# Editing a minibinder against a 16S rRNA methyltransferase

The target is 16S rRNA (Guanine966-N2)-methyltransferase from Fibrobacterota, possibly a single domain of it: MPIRVTGGALRGRQVQSPPTMKTRPTGSRTREALFNILQGVENFRVLDLFAGSGIMGIEALSRGAANVTAVENAHSQARLIYMAYKSLDLTNKLTLLEKNALTLEKESLCADEGFDLIYADPPFKDMEYPDLRKYIGWLNPGGVAVFEAPSRSIPAWAKADEAEGKTDIRKYGESSLVIYRAPSAQF

The starting design is a minibinder of 65 residues: QEEELSEEEKEAFLQFFYNAFMLFYKHGGLEEAREFAEAYYAESNEEIRKLIVKQYDYVVRLVRQ

Predicted starting complex, target first:
């Protein structure tokens, strides 16, 4: 079943995604909650580290984001992402990287400026949940990193950071969002 | 370890593959759709590969009408 864009100018448009054996993509309610937490994404530079279907980047663009860098390691899935963007006339706002997100280096992506939103939903079934904290350093001032994790398997580094007040973890059923916010610009 | 697909899951995959193939065909013709199918096949397990071949043969005949 295709995934439906939940808000913005492209609300109701569809994105094709392979069905999974037993897990579901991030639900439409969780996607809506994410964008409510962000309180708007107008003109955001967005990084989607484990893009999958491409739905999160498309949701952001639908809601006014400036551009998306989508990272997807699987070639066939990267082709699906590109075609989804093409069918929605969004390719001029897409940078698609067919790479392993965990091996990316900041300098190869952004020479002068970071990202306003960094999102990651790594495939948990195939690996231990990775330590994603290096990406927090890639945020612009006032930017937000959102890492999706299974509620029952939230990584220890996230729980430790929550105990220190460095992150906010919000539960949405079987999925939780680990939210890091970069400090605002200093005067 | 991966589970075998239920009949319902097989039908969902066949519908997904049909829709994706037709999308590539619409935007890039048979060549683009074939390249998508080949890439997806190469990256799939044996159970999915069998479904791809079955659906591919069907959709190619359909678009060549």
């Amino acid at each position: 079943m295709p995934i439906r864009v939940t808000g913005g100018a492209l609300r109701g448009r569809q994105v094709q995604s392979p069905p999974t054996m037993k897990t579901r993509p991030t639900g439409s309610r969780t996607r809506e909650a994410l964008f409510n937490i962000l309180q708007g994404v107008e003109n955001f530079r967005v990084l989607d580290l484990f893009a999958g279907s491409g739905i999160m980047g498309i949701e952001a663009l639908s809601r006014g984001a400036a551009n998306v860098t989508a990272v997807e390691n699987a070639h066939s899935q990267a082709r699906l992402i590109y075609m989804a963007y093409k069918s929605l006339d969004l390719t001029n706002k897409l940078t698609l990287l067919e790479k392993n997100a965990l091996t990316l280096e900041k300098e190869s992506l952004c020479a002068d400026e970071g990202f306003d939103l960094i999102y990651a939903d790594p495939p948990f079934k195939d690996m231990e949940y990775p330590d994603l904290r290096k990406y927090i350093g890639w945020l612009n001032p006032g930017g937000v990193a959102v890492f999706e994790a299974p509620s029952r398997s939230i990584p220890a580094w996230a729980k430790a950071d929550e105990a220190e007040g460095k992150t906010d973890i919000r539960k949405y059923g079987e999925s939780s969002l680990v939210i890091y916010r970069a400090p605002s610009a200093q005067f | 370890q991966e589970e075998e697909l239920s009949e319902e899951e097989k039908e969902a995959f066949l519908q997904f593959f049909y829709n994706a193939f037709m999308l590539f065909y619409k935007h890039g013709g048979l060549e683009e759709a074939r390249e998508f199918a080949e890439a997806y096949y190469a990256e799939s397990n044996e159970e999915i590969r069998k479904l791809i071949v079955k659906q591919y043969d069907y959709v190619v005949r359909l678009v060549r009408q």

Nothing here is measured in a lab: both the structures and the call on each edit come from computer prediction.

The site has two parts. One is a stretch of target strand and loop made of Gln16, Ser17, Pro18 and Pro19. The other is a helical surface that presents His75, Ser76, Arg79, Leu80, Met83, Lys86 and Ser87. The binder's first helix spans both parts with mostly nonpolar side chains, while its second brings aromatic rings and glutamates. Each candidate is a single edit of the reference, the best design so far, which at first is the starting design.

## p.Phe16Ile

What is the predicted binding consequence of p.Phe16Ile? Decline, and a large one. In the reference, Phe16 of the binder's first helix lies against target Gln16, Ser17, Pro18, Pro19 and Leu80, joining the two parts of the site. With isoleucine, the binder cannot be placed reliably. A shorter, branched side chain probably cannot cover the same surface as a broad ring.

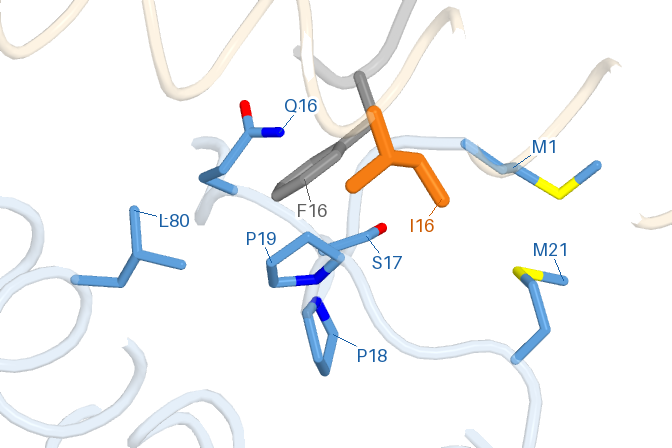
The p.Phe16Ile edit, with the old side chain in gray, the new in orange, and target residues including Gln16, Pro18, Pro19 and Leu80 in blue. The close-ups each come from a single predicted structure, whose polar contacts are dashed; the text counts only contacts that most of the models share.

## p.Glu43Lys

After p.Glu43Lys, how well does this binder bind? Far less well than before, the prediction says. Glu43, on the binder's second helix, hydrogen bonds to the backbone of target His75 and Ser76 and to the serine's side chain. The candidate yields no trustworthy complex. A carboxylate can accept hydrogen bonds from backbone amides and a positively charged lysine cannot, so an anchor is presumably lost.

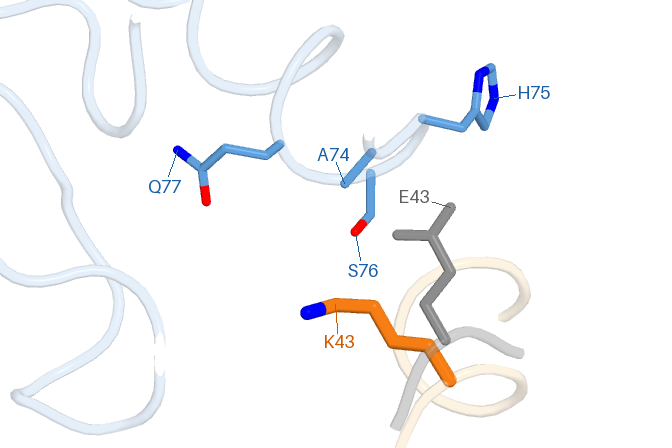
The p.Glu43Lys edit beside target Ala74, His75, Ser76 and Gln77.

## p.Phe24Leu

What's the binding verdict on p.Phe24Leu? Unfavorable: weaker predicted binding. Binder Phe24 reaches from the first helix to target Arg79, Leu80 and Met83. With leucine the docking is uncertain, so there are no new contacts to read. Since leucine is also hydrophobic, this patch seems to depend on shape as well as greasiness.

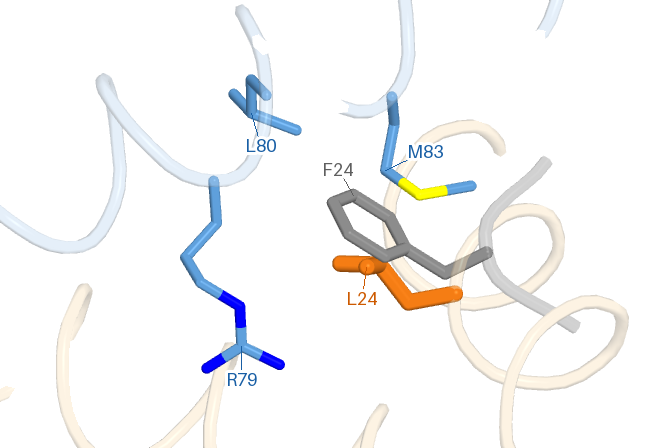
The p.Phe24Leu edit with target Arg79, Leu80 and Met83.

## p.Ala39Leu

Consider p.Ala39Leu. Does it raise, lower or preserve binding? It is predicted to preserve it. Ala39, on the binder's second helix, touches target Ser76, and leucine extends that reach to His75 and Arg79. There is evidently room for a larger side chain, but touching more of the target brings no clear benefit, and the reference keeps alanine.

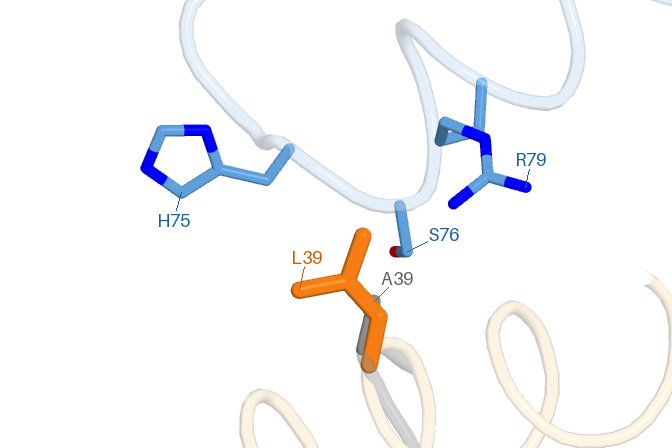
The p.Ala39Leu edit near target His75, Ser76 and Arg79.

## p.Glu2Leu

What verdict describes the expected effect of p.Glu2Leu on binding? None. Binder position 2 lies in a loop at the start of the chain, where neither residue keeps hold of the target. Elsewhere, binder Glu9 picks up a contact with target Met21, to no evident advantage. The edit is left behind.

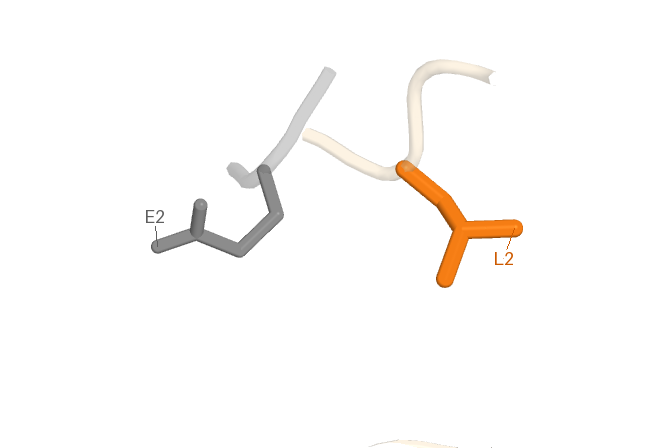
The p.Glu2Leu edit, with the old binder laid onto the new pose and no target residue near enough to draw.

## p.Tyr40Asn

How well does the binder hold on after p.Tyr40Asn? Less well than before, as modelled. From the binder's second helix, Tyr40 rests against target Pro18 and Ser76, so it too spans both parts of the site. The asparagine candidate has no dependable placement. Asparagine can still form hydrogen bonds, which suggests that the ring's reach and flat surface are what is missed.

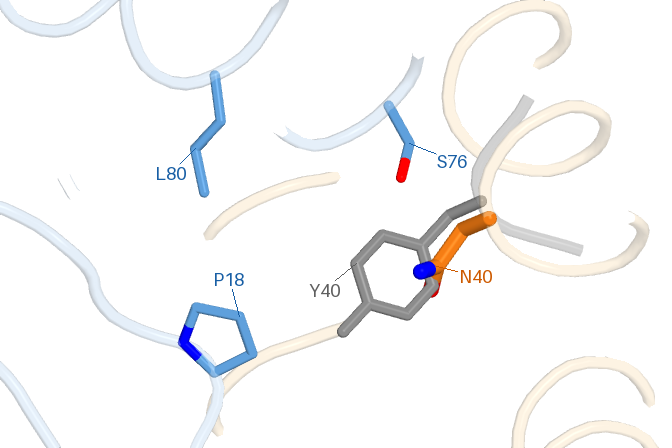
The p.Tyr40Asn edit with target Pro18, Ser76 and Leu80.

## p.Ala12Ile

What's the verdict on p.Ala12Ile? Unfavorable, with weaker computed binding. Either side chain at this spot on the binder's first helix touches target Pro19, and the differences appear farther away. Binder Phe16 loses target Gln16 and binder His27 loses target Ser87, although binder Glu35 gains a backbone hydrogen bond with target Arg79. The added bulk may nudge the helix out of its best fit.

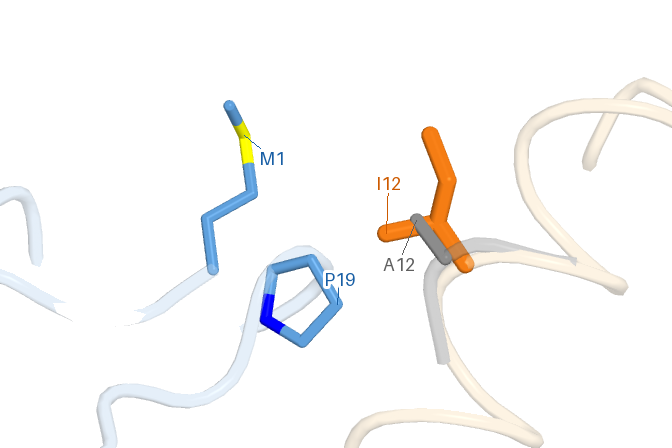
The p.Ala12Ile edit beside target Met1 and Pro19.

## p.Phe16Glu

Take p.Phe16Glu. Does binding rise, fall or hold? It is predicted to fall. The binder gives up the ring that covers target Gln16 through Pro19 and Leu80, and no convincing bound arrangement emerges. Prolines and leucine offer a carboxylate little in exchange for the water it must shed, so charge is probably a poor substitute for that packing.

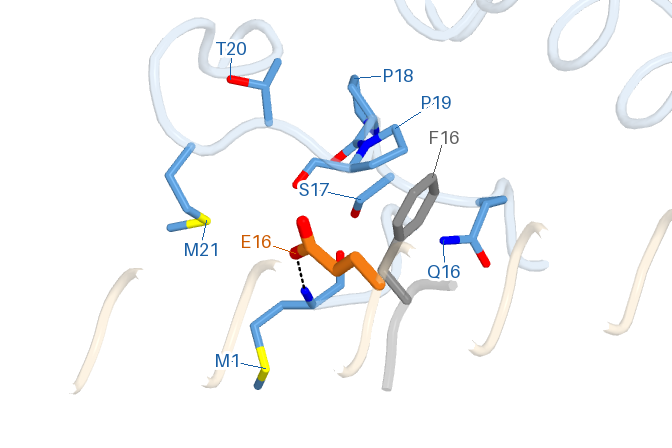
The p.Phe16Glu edit with target Met1 and the stretch from Gln16 to Met21.

## p.Glu2Asp

What change in binding is predicted for p.Glu2Asp? None. The edit shortens a binder loop side chain and keeps its charge, and neither version engages the target consistently. Binder Glu43 stops packing against target His75, apparently at little cost. Position 2 thus tolerates both leucine and aspartate, and the reference is unchanged.

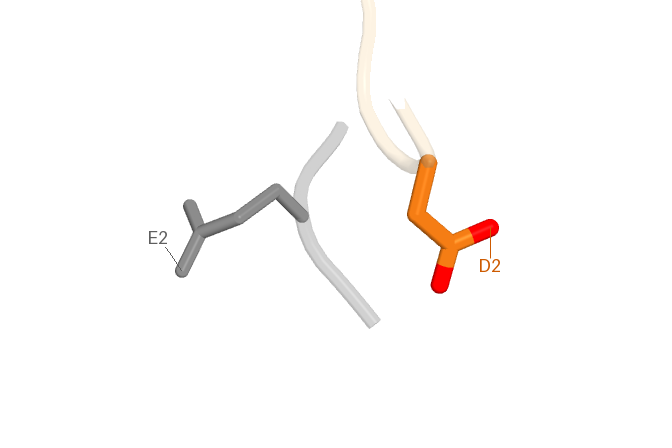
The p.Glu2Asp edit, with the old binder superposed on the new pose and no target residue within drawing range.

## p.His27Tyr

After p.His27Tyr, how well does this binder bind? Better than before, by prediction. On the binder's first helix, tyrosine meets the same target residues as histidine: Met83, Lys86 and Ser87. Nearby, binder Leu23 gains a contact with target Ser87. The larger ring plausibly lies more fully against the methionine and the hydrocarbon stem of the lysine. This candidate becomes the reference.

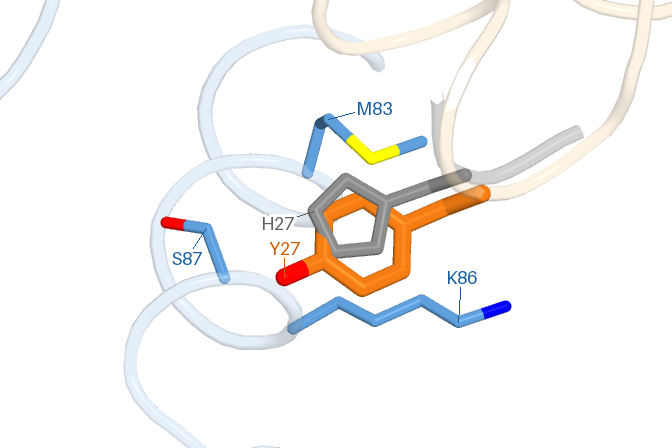
The p.His27Tyr edit with target Met83, Lys86 and Ser87.

## p.Phe36Tyr

How should we judge p.Phe36Tyr? Favorably: predicted binding is stronger. With a hydroxyl added, this ring on the binder's second helix trades target Leu80 for Ser76. Binder Tyr27 gains a backbone hydrogen bond with target Lys86, and binder Glu32 now touches target Met83, while binder Leu23 lets go of Ser87. A polar tip may suit the serine's surroundings, though the gain could equally come from these wider adjustments. The reference now carries Tyr27 and Tyr36.

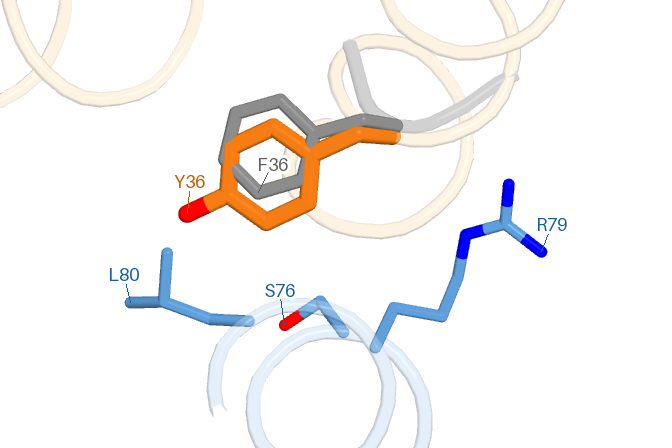
The p.Phe36Tyr edit near target Ser76, Arg79 and Leu80.

## p.Phe16Lys

Consider p.Phe16Lys. Does it raise, lower or preserve binding? It lowers predicted binding sharply. Lysine still touches target Ser17 and Pro19, but lacks the ring's contacts with Gln16, Pro18 and Leu80. Target Pro19 exchanges binder Ala12 for binder Tyr40, and binder Glu43 loses its packing against target Ser76. A thin, flexible, charged chain seems unable to fill the ring's place.

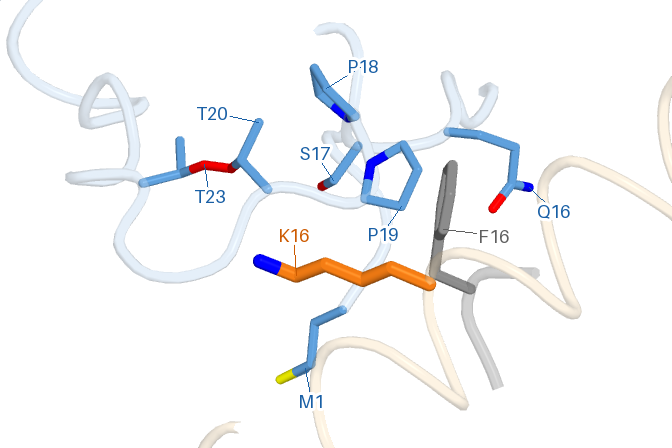
The p.Phe16Lys edit among target residues including Gln16, Ser17, Pro18 and Pro19.

## p.Phe16Leu

Which word sums up the modelled binding consequence of p.Phe16Leu? Decline, and a steep one. Of the ring's target partners, leucine keeps only Pro19. Binder Tyr40 gains packing and a backbone hydrogen bond at that proline, and binder Leu5 reaches target Met21. Meanwhile, binder Ala12, Tyr27 and Glu32 lose, respectively, the Pro19 contact, the Lys86 hydrogen bond and the Met83 contact. Aliphatic and charged replacements both do worse, which points to the ring's size and flatness.

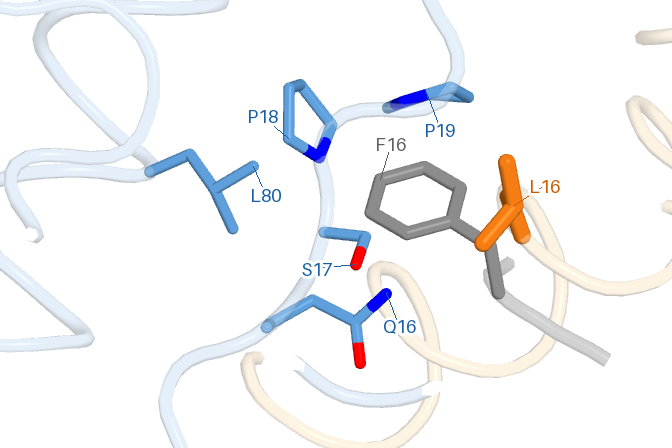
The p.Phe16Leu edit with target Gln16 through Pro19 and Leu80.

## p.Glu9Asp

How well does the binder bind with p.Glu9Asp? About as well as before, the prediction says. Position 9 sits early in the binder's first helix, and neither acid makes a lasting contact with the target. Trimming the side chain while keeping its charge probably gives the interface little to notice. The reference retains Glu9.

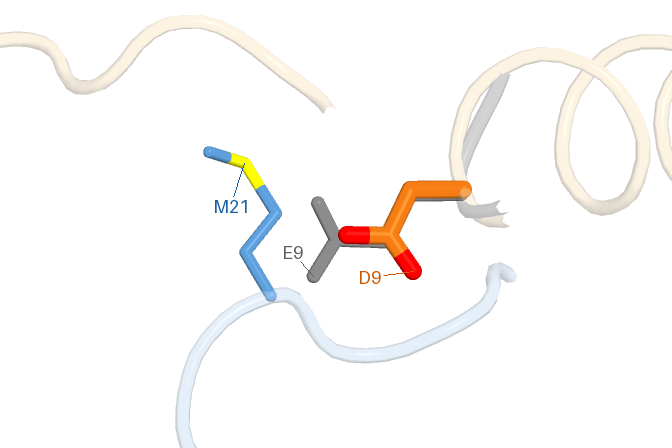
The p.Glu9Asp edit near target Met21.

## p.Phe13His

What's the binding verdict on p.Phe13His? Favorable: stronger binding is expected. On the binder's first helix, both rings lie against target Pro19, so the contacts do not explain the gain. A smaller, more polar ring might suit this edge of the site, but that is conjecture. His13 joins Tyr27 and Tyr36 in the reference.

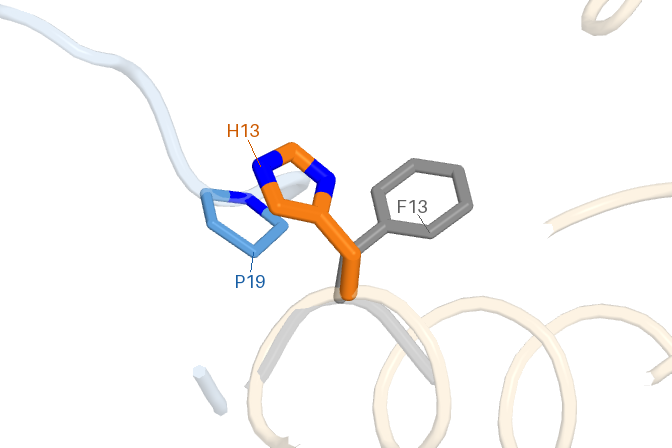
The p.Phe13His edit beside target Pro19.

## p.Glu11Arg

Does p.Glu11Arg strengthen, weaken or preserve binding? As computed, it preserves it. The charge reverses at a position on the binder's first helix where neither residue has a regular target partner. Binder Tyr40 loses its contacts with target Pro18 and Ser76, yet without the penalty seen on replacing it, a caution against reading too much into any one modelled contact. The edit is not kept.

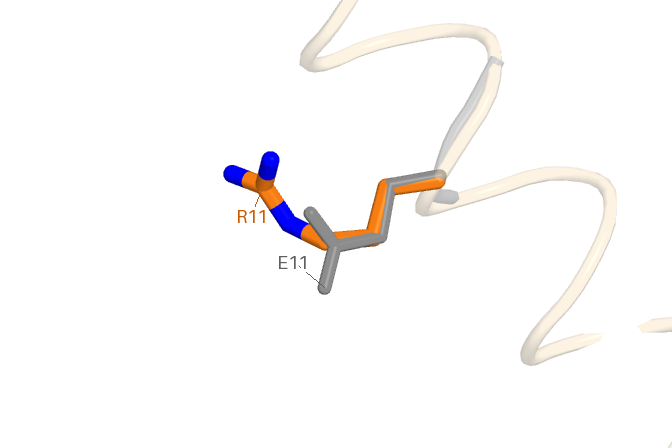
The p.Glu11Arg edit, with no target residue close enough to show.

## p.Phe24Tyr

What does p.Phe24Tyr bring for predicted binding? Decline, by a wide margin. Binder Phe24 nestles against target Arg79, Leu80 and Met83, whereas the tyrosine candidate cannot be docked with any assurance. The hydroxyl may find neither room nor a hydrogen bond partner. The same substitution helps at binder position 36, so even a conservative edit depends on its surroundings.

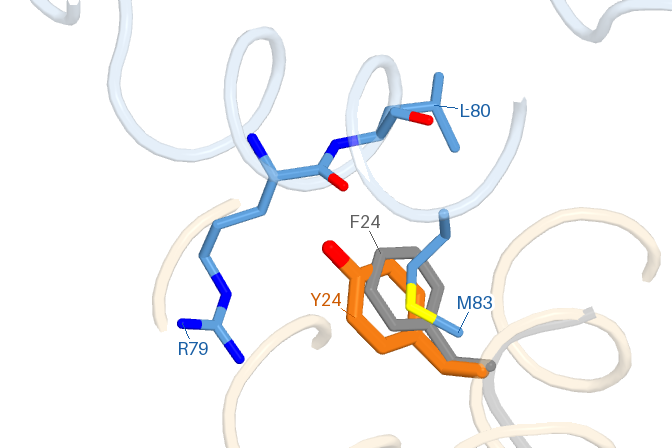
The p.Phe24Tyr edit beside target Arg79, Leu80 and Met83.

## p.Phe24Asn

After p.Phe24Asn, how well does this binder bind? Less well than before, in the prediction. Asparagine keeps target Met83 but loses Arg79 and Leu80. Binder Ala20 and Leu23 pick up target Leu80 and Ala84, respectively, while binder Tyr27 loses target Met83 and binder Tyr40 loses target Pro18. The interface may be resettling around a gap. Together with leucine and tyrosine, this suggests a patch closely matched to phenylalanine.

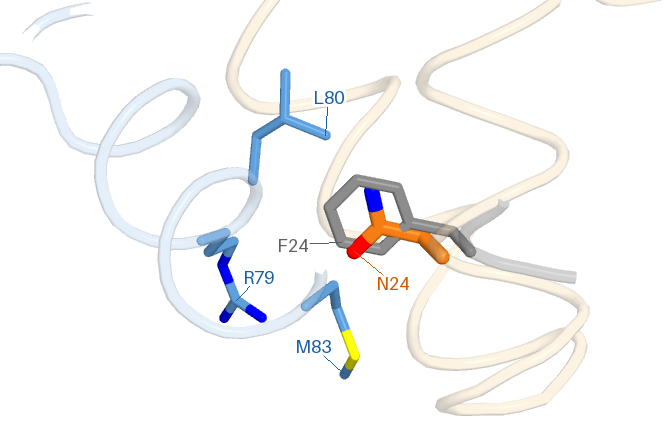
The p.Phe24Asn edit with target Arg79, Leu80 and Met83.

## What this target wants from a binder

The best design carries p.Phe13His, p.His27Tyr and p.Phe36Tyr. Its interface is modelled with confidence, and it is predicted to bind far better than the starting design.

Its sequence is: QEEELSEEEKEAHLQFFYNAFMLFYKYGGLEEAREYAEAYYAESNEEIRKLIVKQYDYVVRLVRQ

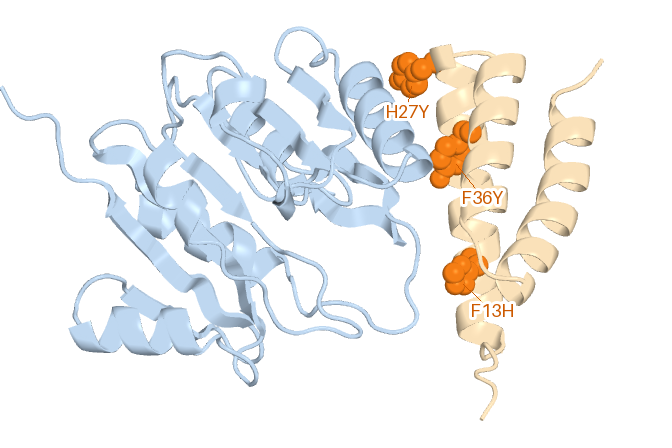
The whole final complex, with the target in pale blue, the binder in pale orange and the side chains that differ from the start as orange spheres.

The predictions favor an interface built on aromatic rings. Binder Phe16 links the target's Gln16 to Pro19 stretch with Leu80, and binder Phe24 covers target Arg79, Leu80 and Met83. Both outperform every replacement tried. Binder position 40 prefers tyrosine to a short amide, and position 43 prefers glutamate, a hydrogen bond acceptor for target His75 and Ser76, to lysine. Binder Glu35 keeps a salt bridge with target Arg79, though no candidate tests it.

Around that core, the predictions favor exchanging one ring for another: tyrosine at binder position 27 against target Met83, Lys86 and Ser87, tyrosine at 36 beside target Ser76, and histidine at 13 against target Pro19. The edits tried at binder positions 2, 9, 11 and 39 make little difference. What the predictions advise against is extra branched bulk at binder position 12, a charge reversal at 43, a hydroxyl on the ring at 24, and loss of the ring at 16, 24 or 40.